Interviewer: The target is a gene transfer agent family protein from Emcibacter, and the binder is a nanobody, each numbered sequentially along its chain.

Target: MRGREVRLTLDGRERLCVPSFRAIIEIEERLGGLVGLASRAADGDIGLREVSVILWATMDERPVFEDLGQMVLSAGLVNVMAAVRDLLAICLTGGGEPVLPGKS

Starting nanobody: QVQLQESGGGLVQAGGSLRLSCAASGSSFSFYQFDWDRQAPGKQRELVATILSNGRTNYADSVKGRFTISRDNAKNTVYLQMNSLKPEDTAVYYCNAKDEADLSGSESYWGQGTQVTVSS

What is the site like?

Designer: It is mostly helical, mixing the target's nonpolar V53, W56, V64 and F65 with its charged R22, E26, R30, R62 and D67. All structures and outcomes here come from computation and interface scoring, not experiment. Each step mutates the reference, meaning the best design so far.

Interviewer: What does D99→I do in CDR3?

Designer: It is far inferior by the score. The aspartate forms a salt bridge with target R30, which isoleucine cannot do, and no reliable binding mode is predicted.

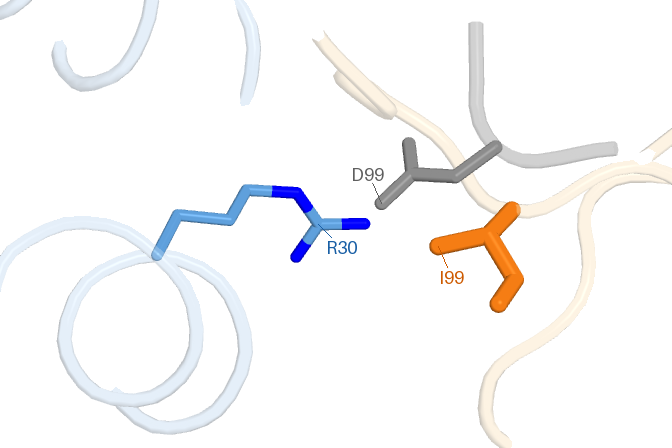
D99→I beside target R30, with the old side chain gray, the new one orange and target residues blue. In every panel, a dashed line is a polar contact in that particular model; only those that persist from model to model count as bonds in the text.

Interviewer: And N54→I + R56→M + D99→E?

Designer: Also far inferior, with no dependable placement. Methionine cannot keep binder R56's salt bridge to target D67, and glutamate lengthens the side chain facing target R30. Binder N54 only grazes the target, but no mutation can be singled out.

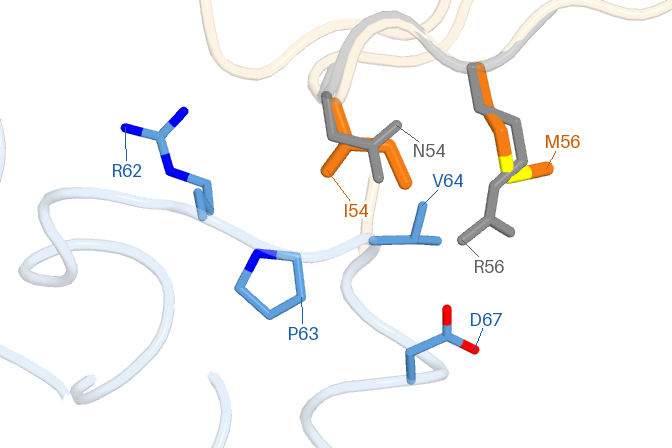
N54→I + R56→M overlaid on the earlier pose, near target R62, V64 and D67.

Interviewer: How about S30→G + E100→P + L103→E?

Designer: The score rates it far inferior. The original residues touch target R62, W56 and F65, respectively, while the variant's position is uncertain. Altered loop flexibility or a charge beside F65 could be responsible.

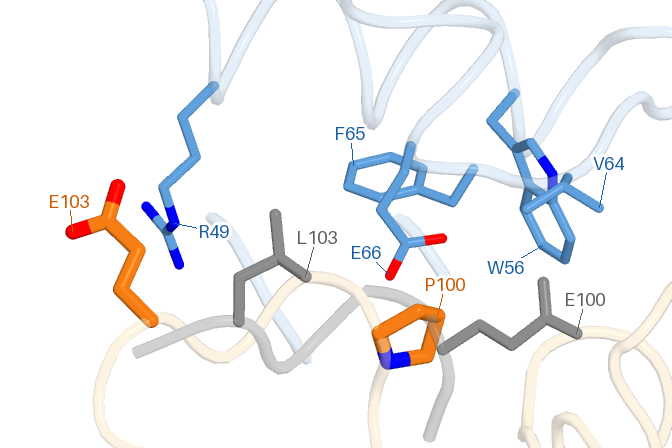
E100→P + L103→E near target W56, F65 and E66.

Interviewer: What happens with F31→I in CDR1?

Designer: It is inferior to the reference. The ring rests against target E26, W56, A57 and R62. Isoleucine yields no convincing complex, perhaps because a branched chain fills that space poorly.

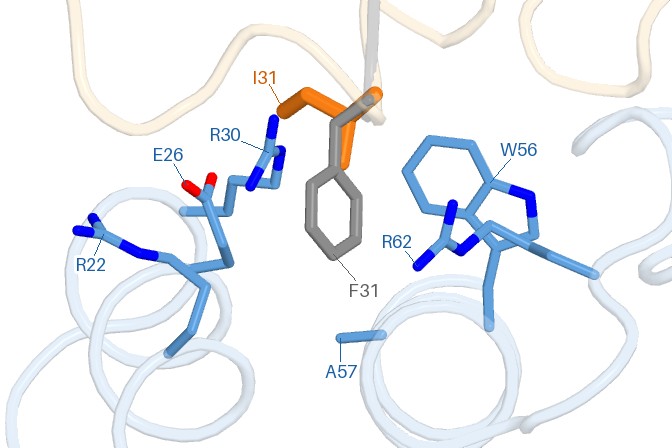
F31→I overlaid on the earlier pose, among target E26, W56, A57 and R62.

Interviewer: And S28→E + S53→A + D99→V?

Designer: That step is far inferior and cannot be placed reliably. Binder S28 hydrogen-bonds to target E26, and binder S53 brushes target W56. Valine's inability to pair with target R30 is one plausible cause.

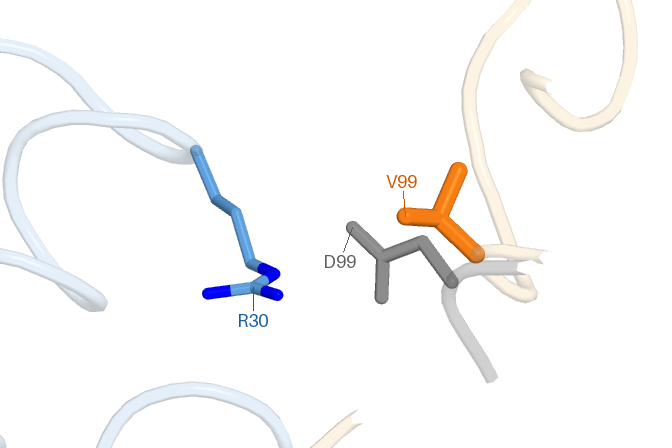
D99→V overlaid on the earlier pose, beside target R30.

Interviewer: What about N54→D + D99→Q?

Designer: Far inferior by the score, with the binding mode unresolved. The pair adds a charge near target R62 and V64 while removing the one facing R30, and either change might matter.

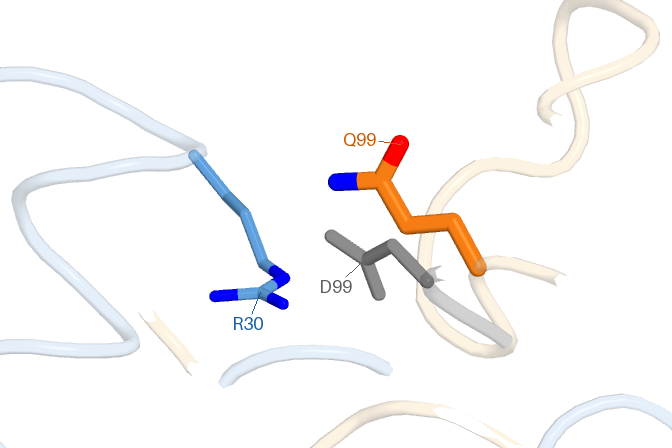
D99→Q beside target R30.

Interviewer: How does F31→V fare?

Designer: It comes out far inferior, without a trustworthy fit. Valine is smaller than isoleucine and presumably covers even less of the ring's space between target W56 and R62.

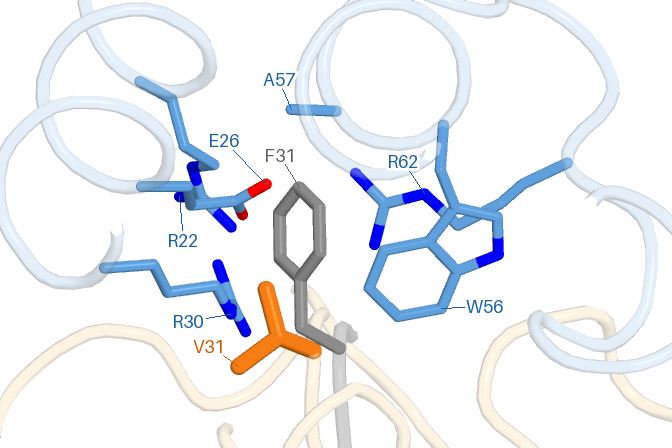
F31→V among target E26, W56, A57 and R62.

Interviewer: And L52→V + D99→W?

Designer: This pair is far superior by the score and becomes the reference. Tryptophan trades the salt bridge for a hydrogen bond to target E26 and packing against target R30, V53 and W56. Its broad ring and NH donor seem to suit this mixed surface in a way the earlier replacements do not.

Binder F31 also reaches target A23, while binder Y32 and N54 gain hydrogen bonds to target R30 and the R62 backbone, respectively. Valine loosens position 52's contact with target V64, though this step cannot separate the two mutations.

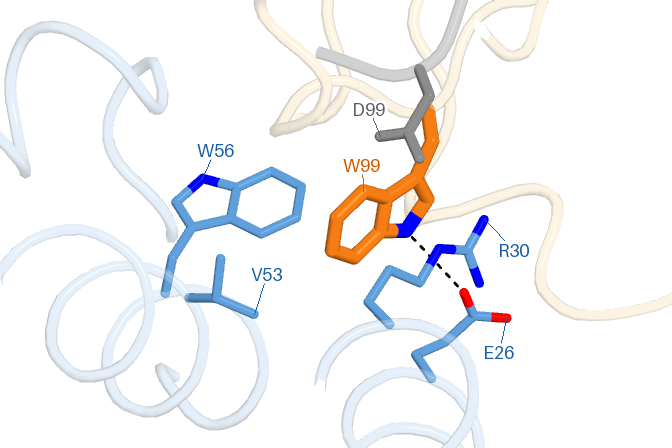
D99→W among target E26, R30, V53 and W56.

Interviewer: What does S53→D do in CDR2?

Designer: It scores as far inferior, with no credible placement. The serine only skims target W56 and R62, so lost contacts don't explain it. There may be little room for a larger, charged group.

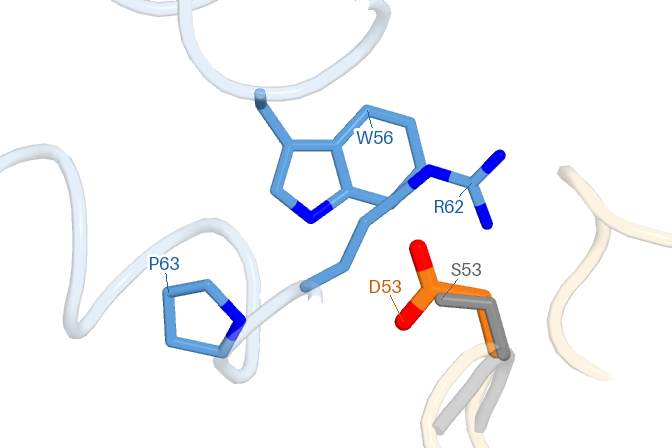
S53→D overlaid on the earlier pose, near target W56, R62 and P63.

Interviewer: And L103→F?

Designer: Inferior by the score. Phenylalanine keeps leucine's contact with target F65 and adds E66, but binder A101 loses its packing against target W56. The extra bulk may shift the loop.

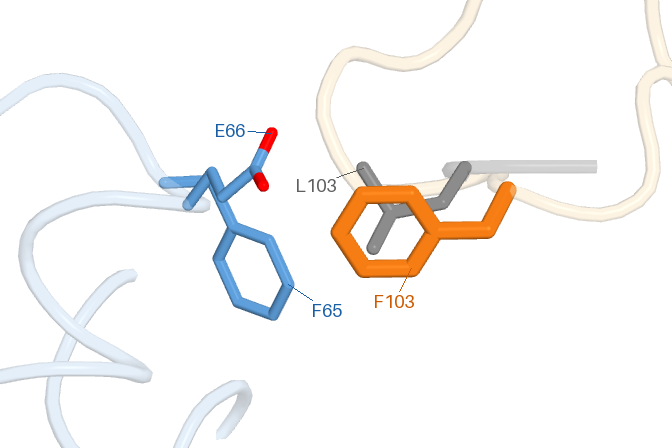
L103→F beside target F65 and E66.

Interviewer: What comes of N54→P?

Designer: The result is far inferior. Asparagine's hydrogen bond to the target R62 backbone disappears, proline makes no consistent contact, and the nanobody sits differently. Proline's missing donor or its rigidity could explain that.

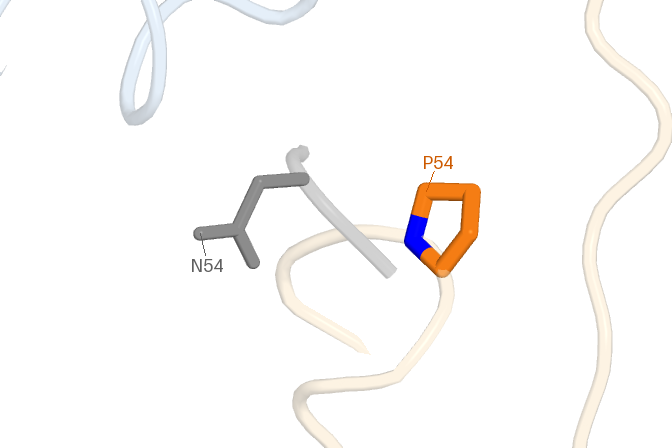
N54→P, with the old binder superimposed on the variant's pose.

Interviewer: What about F31→I on the current reference?

Designer: Here it is far inferior, again without a reliable complex. The ring now touches target R22 and A23 besides its earlier partners, so there may be more to lose.

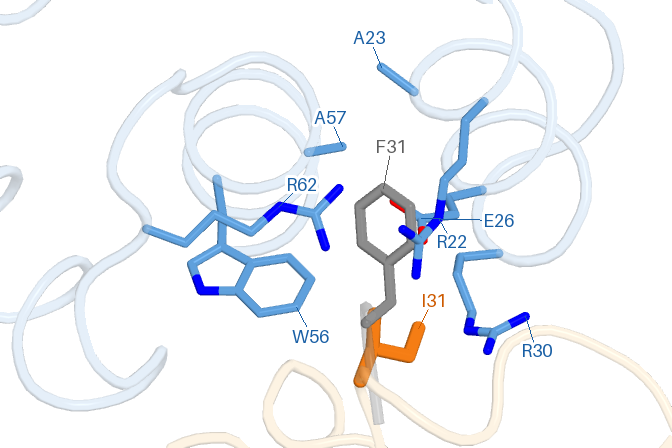
F31→I among target R22, A23, E26, W56 and R62.

Interviewer: And E100→Y?

Designer: By the score, far inferior. Glutamate lies against target W56 and F65 and hydrogen-bonds to the F65 backbone. Bulkier tyrosine probably cannot reproduce that geometry, and no clear binding mode emerges.

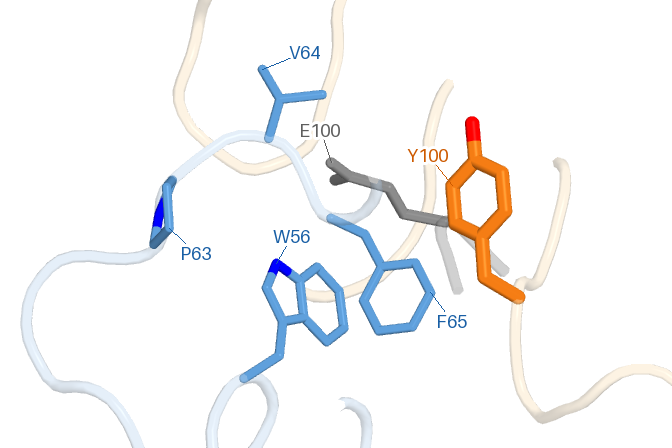
E100→Y overlaid on the earlier pose, near target W56, V64 and F65.

Interviewer: How about F31→E + W99→D + A101→M?

Designer: That variant is far inferior, its placement uncertain. It removes two rings that touch target W56 and enlarges the alanine beside W56 and F65, probably disrupting much of the nonpolar packing.

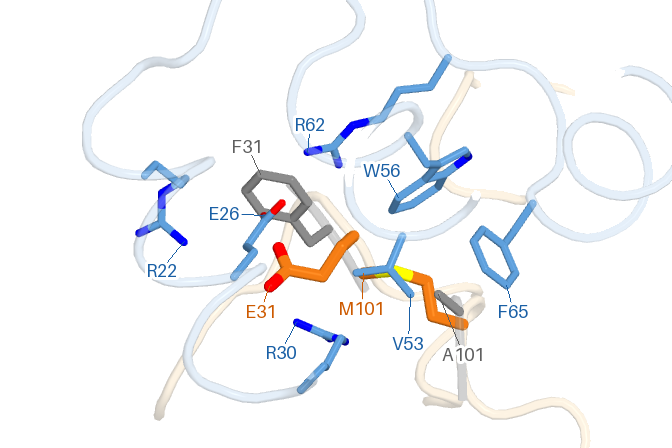
F31→E + A101→M near target E26, W56, R62 and F65.

Interviewer: What does S30→F give?

Designer: A design superior by the score, which becomes the reference. The backbone hydrogen bond to target R62 stays, and the ring adds packing against target R22 and R62, whose flat charged groups generally suit aromatic partners. Binder S53 gains a hydrogen bond to R62 too. These gains apparently outweigh binder S28's lost packing with target E26, and that of binder W99 and A101 with target W56.

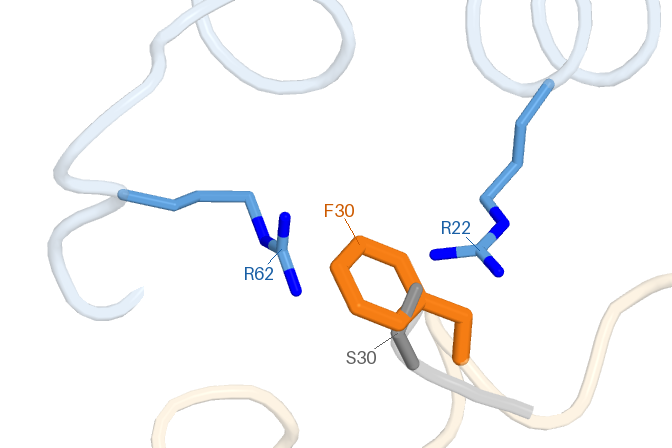
S30→F beside target R22 and R62.

Interviewer: And S53→E + N54→F + A101→V?

Designer: Far inferior, with no dependable fit. Binder S53 and N54 both hydrogen-bond to target R62, and larger replacements probably disrupt that. Valine's effect beside target F65 cannot be separated out.

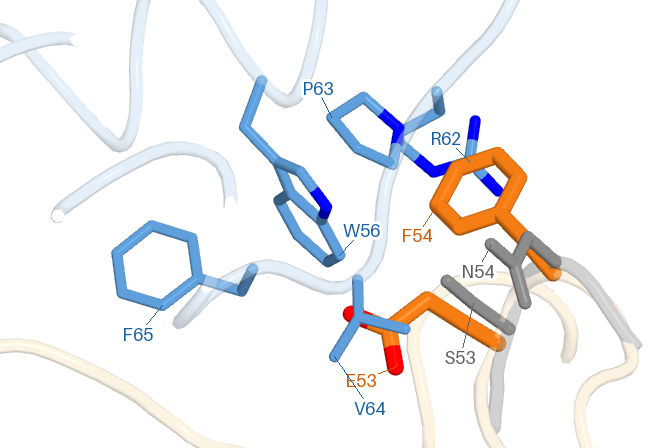
S53→E + N54→F overlaid on the earlier pose, near target W56, R62 and V64.

Interviewer: What about F30→Y + V52→S + A101→P?

Designer: The score rates this superior, so all three carry forward. Tyrosine keeps the packing with target R22 and R62 and hydrogen-bonds to R62. Proline touches target V53, W56 and F65, where alanine reaches only F65, and may stiffen CDR3. Position 52 still just grazes target V64. Binder S28 loses its hydrogen bond to target E26, and binder L103 its packing with F65. No single mutation can take the credit.

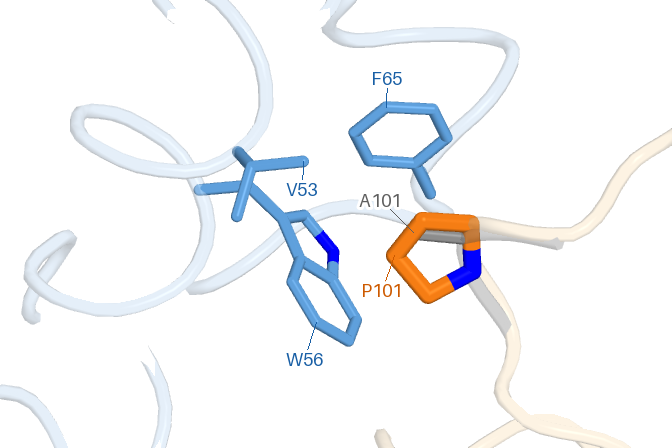
A101→P beside target V53, W56 and F65.

Interviewer: What happens with W99→D?

Designer: It proves far inferior. The salt bridge to target R30 returns, as does binder L103's packing with target F65, but tryptophan's contacts with target E26 and V53 go. Binder Y30 also loses contacts with target R62, and binder F31 with target R22. This isolates tryptophan's value and suggests that it helps seat CDR1.

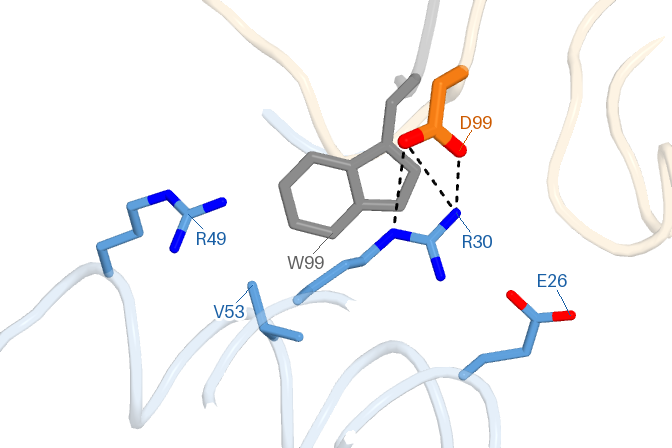
W99→D among target E26, R30, R49 and V53.

Interviewer: And N54→R + R56→F + L103→E?

Designer: Far inferior by the score, with no convincing complex. It replaces the asparagine bonded to target R62, removes the salt bridge to target D67, and puts an acid near target E66. Any of these could contribute.

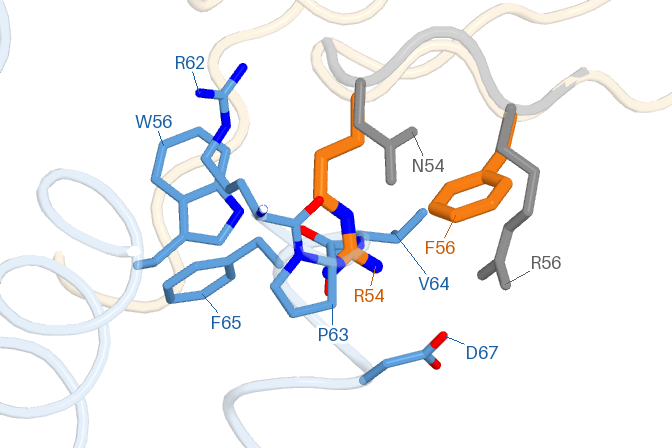
N54→R + R56→F overlaid on the earlier pose, near target R62, V64 and D67.

Interviewer: Which design is best overall?

Designer: The one carrying S30→Y + L52→S + D99→W + A101→P. It is far superior to the start by the score, and its interface is predicted with confidence.

Its sequence: QVQLQESGGGLVQAGGSLRLSCAASGSSFYFYQFDWDRQAPGKQRELVATISSNGRTNYADSVKGRFTISRDNAKNTVYLQMNSLKPEDTAVYYCNAKWEPDLSGSESYWGQGTQVTVSS

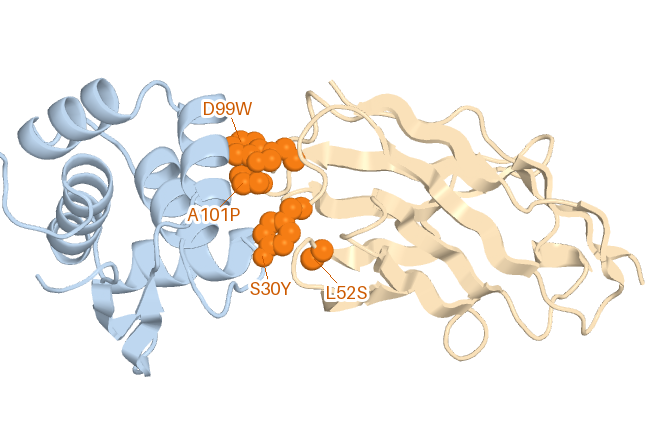
The whole complex, with the target pale blue, the binder pale orange and side chains that differ from the start as orange spheres.

Interviewer: So what does this target want from a binder?

Designer: The predictions favor aromatic rings at three binder positions: tryptophan at 99 against target E26, R30 and V53, phenylalanine at 31 against target W56 and R62, and tyrosine or phenylalanine at 30 against target R22 and R62. Proline at 101 appears to suit the nonpolar patch, though it is never tested alone.

Around these, the favored design keeps polar links from binder Y32 to target R30, binder S53 and N54 to target R62, binder R56 to target D67, and binder E100 to the target F65 backbone. In the binder, the predictions disfavor isoleucine or valine at 31, aspartate at 53, proline at 54, aromatic bulk at 100 or 103, and giving up tryptophan's broad contact at 99 for a lone salt bridge.